# Fitting a helical minibinder to a bacterial ArsR-type domain

The starting design is a three-helix minibinder of 63 residues, and its target is a bacterial HTH arsR-type domain-containing protein. Every structure and binding effect described here is a computed estimate, presumably reasonable but never measured.

Target sequence: MKRDIQKQNEEKLCFELAEFFKIFSDSTRIRILNLLKRQELSVGDIAEELKMHQSAISHQLRILKQSRLVKVRREGKNSFYSLDDEHIEIILQYGIDHINERGK

Starting binder sequence: MSEGLKAFLDELEKLPVEHQQITLHAAAGHFKRRAREEGDEELYNAAASVQKMASDYLDKKNS

Computed backbone of the complex, before any changes:
Amino acid sequence: MKRDIQKQNEEKLCFELAEFFKIFSDSTRIRILNLLKRQELSVGDIAEELKMHQSAISHQLRILKQSRLVKVRREGKNSFYSLDDEHIEIILQYGIDHINERGK
Amino acid sequence: MSEGLKAFLDELEKLPVEHQQITLHAAAGHFKRRAREEGDEELYNAAASVQKMASDYLDKKNS
């Protein structure tokens, strides 16, 4: 009855969590996310900081936006990216940074 | 539990308990907010449930 529906909902969330954390397995995406901690940056700013081509950064930002890790604010012709919410910053600080430091 | 989530939880278990709890609670919190913004009541209820279940799971494995 209700328990069967709740079990299905929990499996849906587990799938979403698994897909969500796969995004953190790429070092370029992690570098982008760390740059966006407590700040807003354009594609150009991110590309300059990471010394990468804007097209590569734009591609990664599209993936991050689709996965709800970042959000975009448009101001005229400019797009500014930031972390989707403060939960992403916490995940980076306490989970992802430690996982990357301690192993693969 | 899916293989992806199990793999993630296995990796998370290698962290100090406080970091495990903080990370999992934050991830679930993110999905609760996302589900509420999208009007996805099923995802919201699942996120709240899994947040509690993940916290209990991590506490038991470290106890």

The binder's second helix supplies most of the contacts. Its F31 lies against target L13, E16, L17 and F20, while its H30 sits among F20, H87 and I88 and hydrogen-bonds to D85. Binder R33 and R34 form salt bridges with target D85 and E16. The first helix reaches target C14 and F21, and the third covers N9 and L13.

## Candidate 1: G4→A and E38→L

With G4→A and E38→L, predicted binding is unchanged. In the first helix, the new alanine only grazes target A18 and E19. In the second, leucine gives up the glutamate's salt bridge to target R68. That bridge may be dispensable, although the paired replacements could mask each other. Neither is kept.

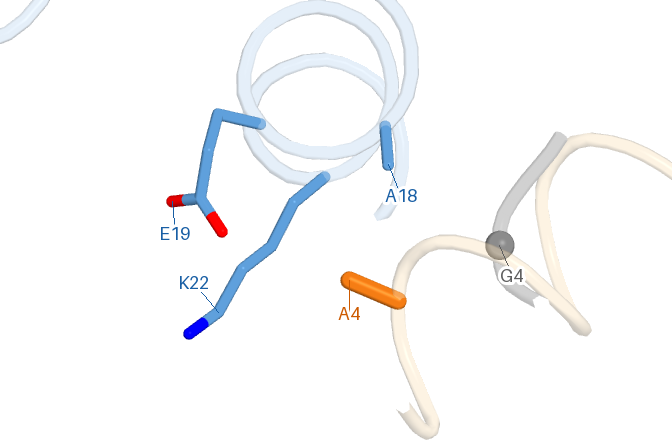
G4→A near target A18, E19 and K22, with the old side chain gray, the new one orange and target residues blue. Dashes in these pictures mark polar contacts in a single prediction; a bond that most other predictions lack is treated as absent in the text.

## Candidate 2: G4→V

G4→V alone also leaves predicted binding where it was. Valine reaches target K22, which glycine does not, but this extra contact seems to be worth little. Glycine stays.

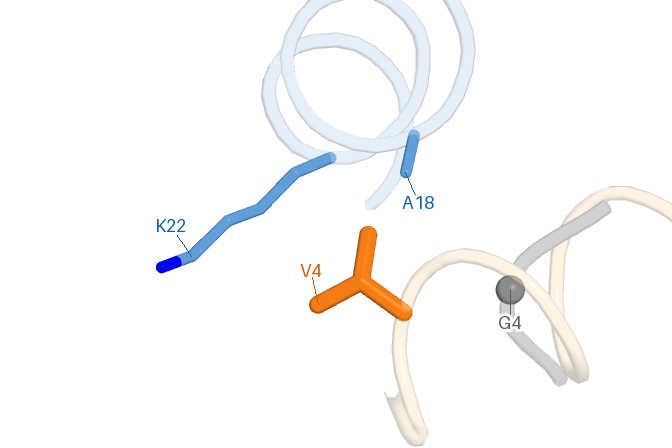
G4→V beside target A18 and K22.

## Candidate 3: L15→K and A26→Q

Predicted binding is far weaker with L15→K and A26→Q, and both are dropped. Binder L15, in a loop, normally rests against target G95, H98 and I99, and binder A26 against I90 and I91. The variant cannot be placed reliably. Either polar replacement might disturb these largely nonpolar contacts.

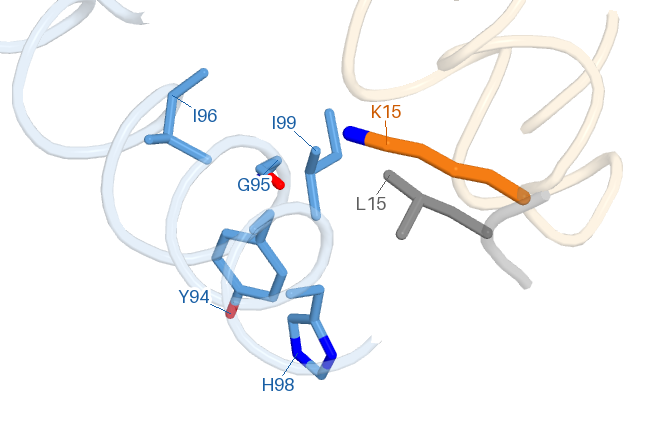
L15→K, laid onto the earlier pose, with target Y94, G95, I96, H98 and I99.

## Candidate 4: L15→I and F31→D

Combining L15→I with F31→D greatly reduces predicted binding. No dependable pose emerges, and the pair is rejected. Isoleucine preserves the loop's hydrophobic character, whereas aspartate removes a ring from target L13, L17 and F20 and brings negative charge toward E16. F31→D is the likelier cause, though it is not tested alone.

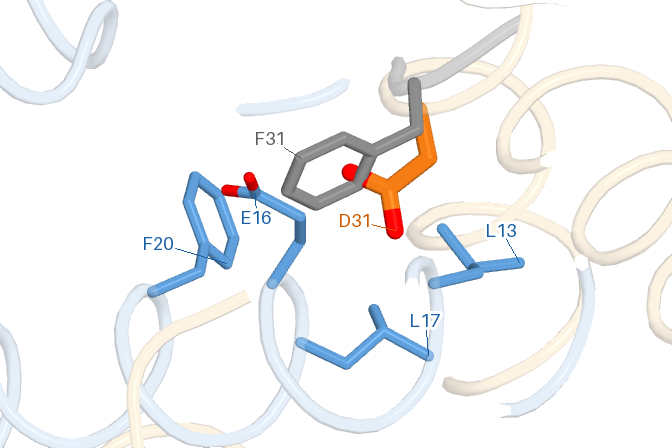
F31→D, laid onto the earlier pose, with target L13, E16, L17 and F20.

## Candidate 5: R33→Y and A46→V

R33→Y with A46→V gives weaker predicted binding and is set aside. Tyrosine cannot reproduce the arginine's salt bridge to target D85. Valine, less suited to helices than alanine, occupies the third-helix position facing target N9 and L13. The resulting pose is uncertain, and either change could be responsible.

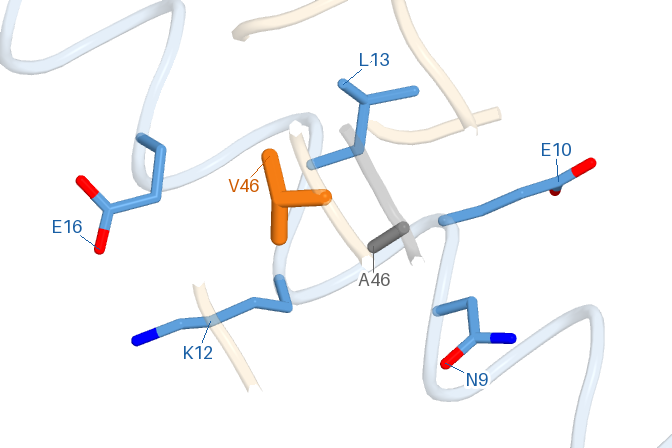
A46→V with target N9, E10, K12, L13 and E16.

## Candidate 6: S49→M

S49→M makes no real difference to predicted binding. The third-helix serine has no persistent partner, and the longer methionine reaches target Q6. Meanwhile binder E42 loses touch with target N9, so the gain may be offset. Serine is retained.

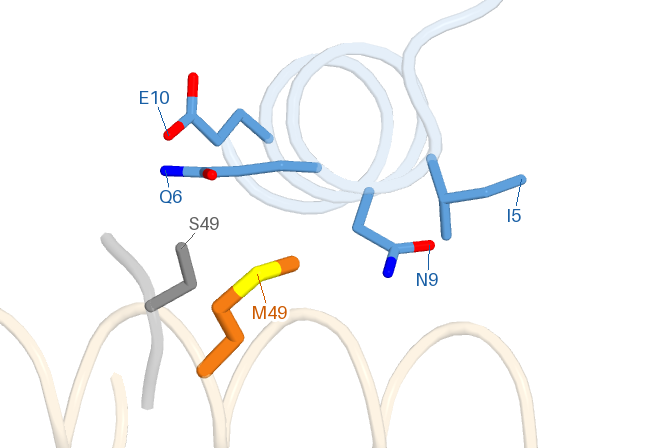
S49→M near target I5, Q6, N9 and E10.

## Candidate 7: A47→R and V50→L

Predicted binding holds steady under A47→R and V50→L. Binder A47 only brushes target L13, and arginine finds no lasting partner. Leucine extends the valine's contact with target L13 to L17, a chemically sensible fit that brings no net benefit here. Neither is adopted.

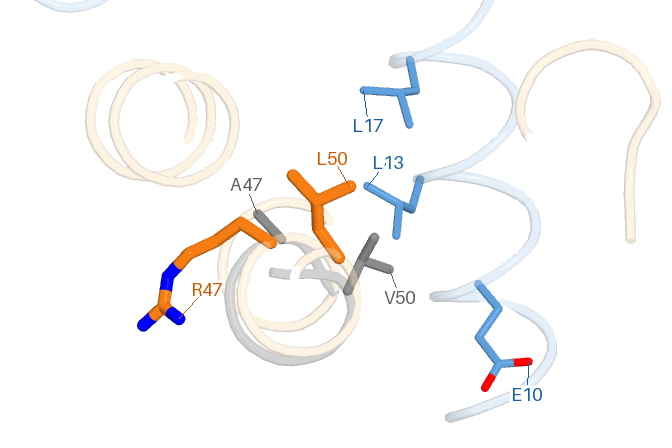
V50→L and A47→R with target E10, L13 and L17.

## Candidate 8: R34→E

The single replacement R34→E makes predicted binding much weaker. The arginine pairs with target E16, despite lying near the like-charged R68. Glutamate might seem a better neighbor for R68, yet the variant has no trustworthy pose. Repulsion from target E16, compounded by the binder's nearby E37 and E38, is a plausible explanation. Arginine stays.

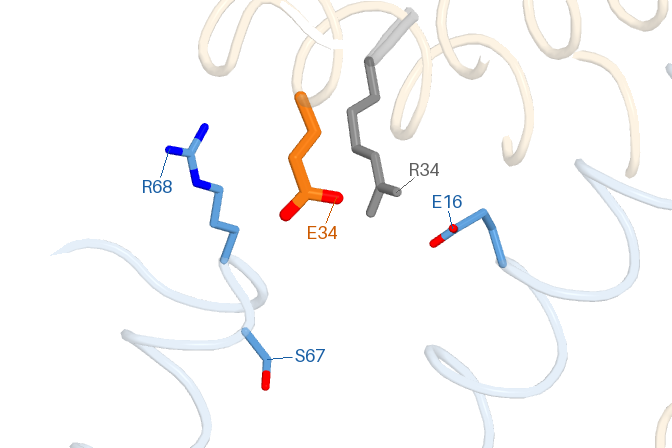
R34→E with target E16, S67 and R68.

## Candidate 9: L5→D and A47→E

L5→D and A47→E together reduce predicted binding and are discarded. The leucine covers target C14, and the alanine lies near L13. With no reliable pose, the cause is uncertain, but both replacements bring acids toward nonpolar spots on a target helix already rich in glutamate.

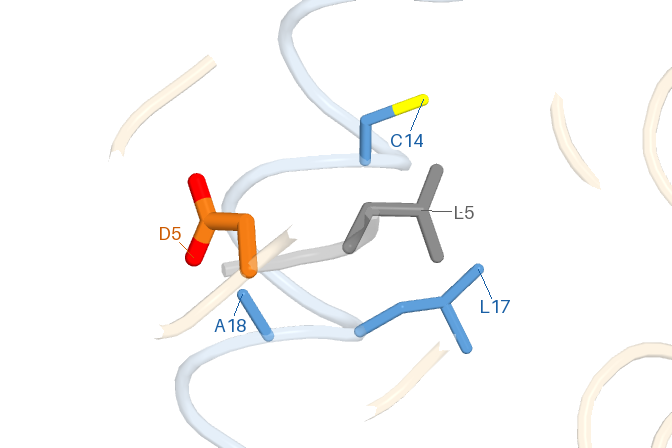
L5→D, laid onto the earlier pose, with target C14, L17 and A18.

## Candidate 10: A46→L and V50→L

With A46→L and V50→L, predicted binding is essentially the same. Binder L46 keeps target L13 and trades N9 for E16, while binder L50 moves from L13 to L17. Binder F31 loses target L13 and E16, so the larger side chains appear to redistribute contact more than add it. Neither is carried forward.

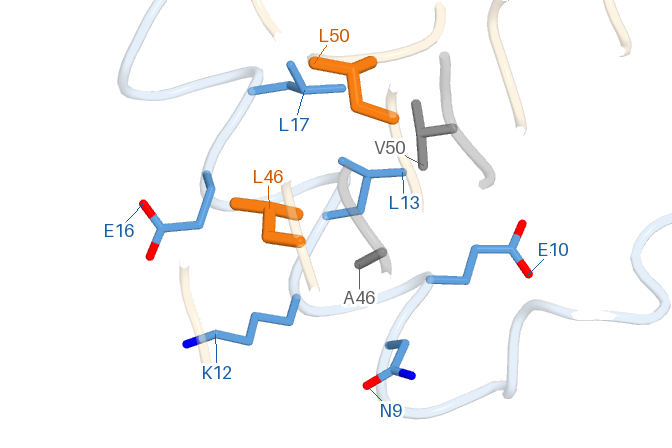
A46→L and V50→L with target N9, E10, K12, L13, E16 and L17.

## Candidate 11: H19→F and G29→Y

H19→F and G29→Y, both in the second helix, leave predicted binding unchanged. Phenylalanine keeps target Y94 but loses H98, and tyrosine rests against H87, which glycine scarcely reaches. The binder's N-terminal end gains target E11 and F15, while binder L15 and T23 lose G95. These changes may cancel, and the starting design remains the best design so far.

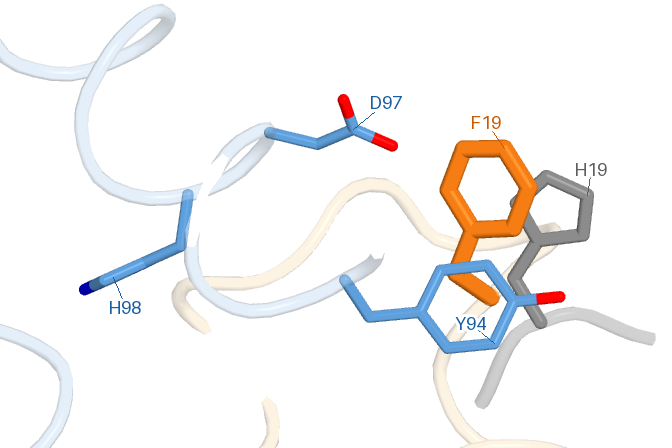
H19→F with target Y94, D97 and H98.

## Candidate 12: A46→N

Predicted binding is weaker with A46→N, and alanine is kept. The variant's placement is unreliable. Since leucine is tolerated here in candidate 10, size alone is an unlikely explanation. Asparagine's polarity beside target L13, or its low helix propensity, fits better.

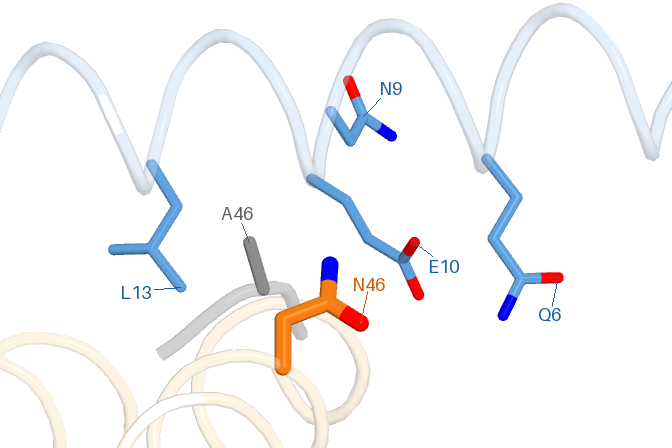
A46→N with target Q6, N9, E10 and L13.

## Candidate 13: L5→F and G29→H

L5→F with G29→H greatly improves predicted binding, and this becomes the best design so far. Phenylalanine presents a broad ring to target C14 in place of leucine, and histidine takes over binder H30's contact with target H87.

Binder S2 and the G4 backbone now hydrogen-bond to target E11, and binder A7 meets F15. Those contacts also appear in candidate 11 without a net gain, so they do not fully explain the result. This pairing cannot show which replacement matters.

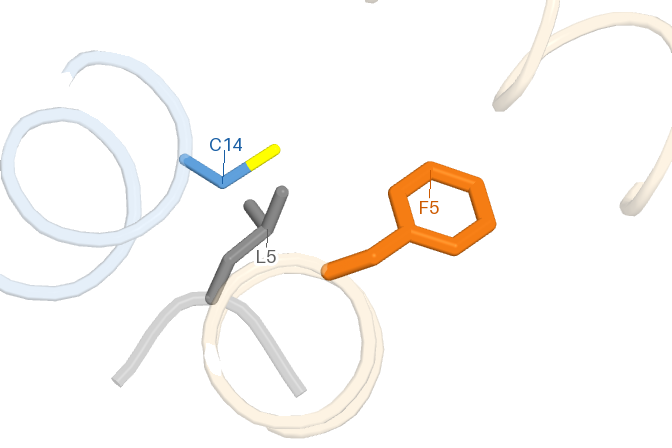
L5→F at target C14, with the old binder laid onto the new pose.

## Candidate 14: F8→Y and A46→K

Adding F8→Y and A46→K sharply reduces predicted binding, so both are rejected. The first-helix F8 touches target C14, L17 and F21, and tyrosine keeps only the latter two. Lysine gains a salt bridge to target E10, but the binder shifts, losing its hydrogen bonds to target E11 and F5's contact with C14. Either added polar group may be hard to accommodate beside hydrophobic surface.

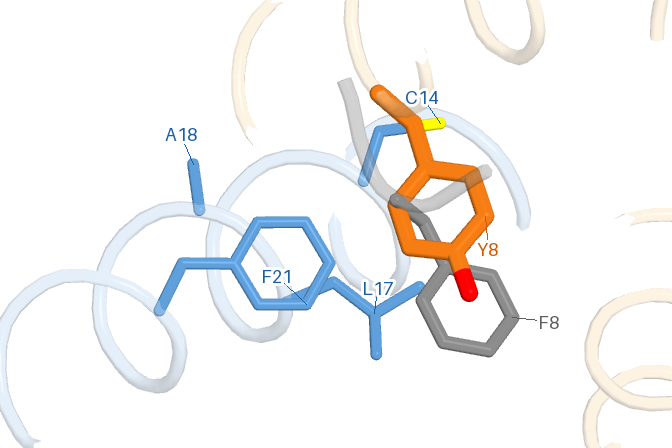
F8→Y with target C14, L17, A18 and F21.

## Candidate 15: L43→R and S49→K

Predicted binding is stronger with L43→R and S49→K, which join the best design so far. Where leucine only skims target L13, arginine lies along it and forms a salt bridge with E16, taking that role from binder R34. Lysine loses a hydrogen bond that serine now makes to target E10, but stays in contact with it. Added positive charge probably suits this acidic helix, though the two contributions cannot be separated.

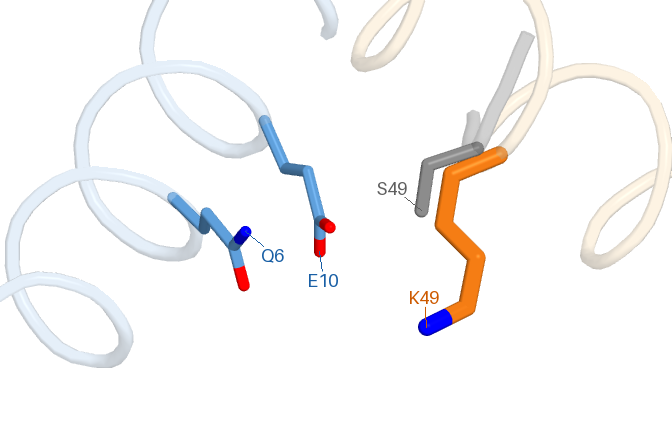
S49→K with target Q6 and E10.

## Candidate 16: E3→V and V50→I

E3→V and V50→I produce no appreciable change in predicted binding. Valine settles against target F15, which glutamate only grazes. Isoleucine adds target L17 to the existing contacts with E10, L13 and C14. As with leucine at binder position 50, reaching L17 brings no evident reward, and neither replacement is kept.

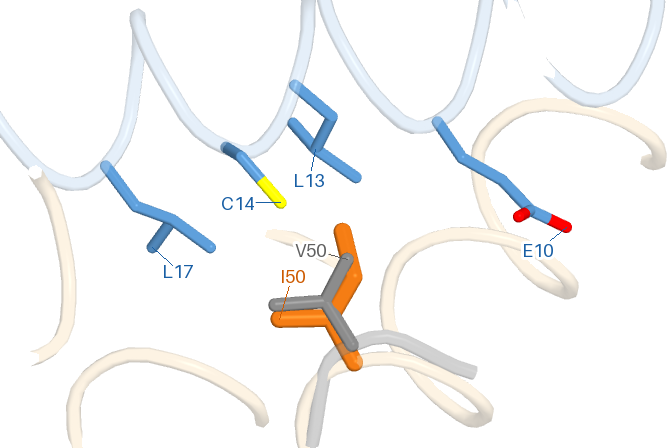
V50→I with target E10, L13, C14 and L17.

## Candidate 17: R33→K

R33→K conserves charge, yet predicted binding is far weaker. Arginine forms a salt bridge with target D85, whereas lysine makes only glancing contact with D85 and E86. Binder E37 also loses its bridge to target R68. The site appears to need arginine's reach and flat, hydrogen-bonding guanidinium group, so R33 stays.

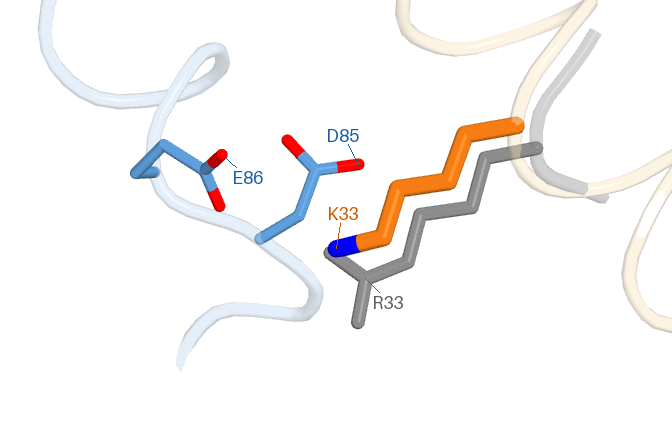
R33→K with target D85 and E86.

## Candidate 18: H29→G

Restoring glycine with H29→G improves predicted binding, and the change is kept. Position 29 largely withdraws from target H87, but binder H30 regains that contact and binder I22 reaches target I90. The histidine may have been crowding its neighbor. This also suggests that L5→F drives the gain in candidate 13.

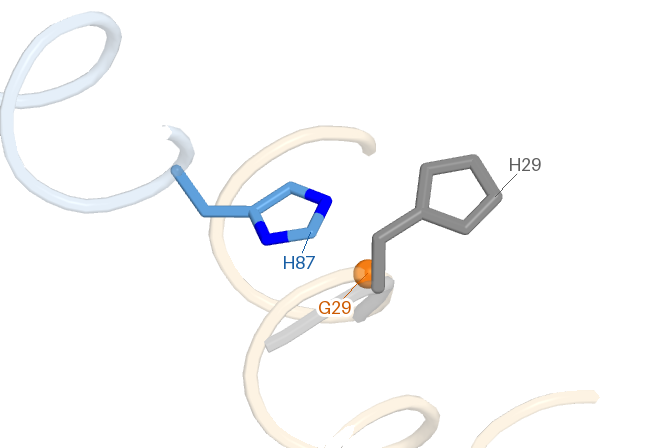
H29→G beside target H87.

## The resulting design

Candidate 18 is the best design overall. It differs from the start by L5→F, L43→R and S49→K, with much stronger predicted binding and a confidently modelled interface.

Final binder sequence: MSEGFKAFLDELEKLPVEHQQITLHAAAGHFKRRAREEGDEERYNAAAKVQKMASDYLDKKNS

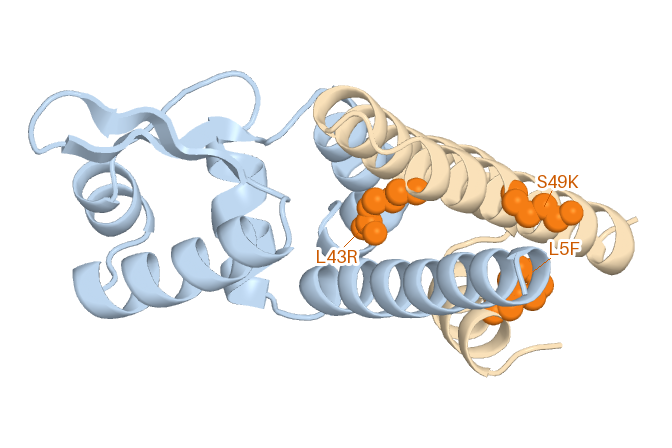
The final complex, with the target pale blue, the binder pale orange and side chains that differ from the start as orange spheres.

## What this target wants

The predictions favor a hydrophobic center, with binder F5 on target C14, F8 on C14, L17 and F21, and F31 on L13, L17 and F20. They also favor leaving L15, A26 and A46 nonpolar. Most of this evidence comes from paired replacements, so individual assignments are tentative.

Around that center, the predictions favor arginine specifically at binder position 33, facing target D84 and D85. Retaining R34 is favored too, as is the R43 and K49 pair facing target E16 and E10. Glycine at binder position 29 appears to leave room for H30, whose many contacts are seen in the models but never tested by replacing it.

The changes to avoid are polar or charged groups on the nonpolar contacts, an acid at binder position 34, and lysine at 33. Extra hydrophobic bulk at binder positions 3, 4, 49 and 50 adds contacts without improving predicted binding in the combinations tried.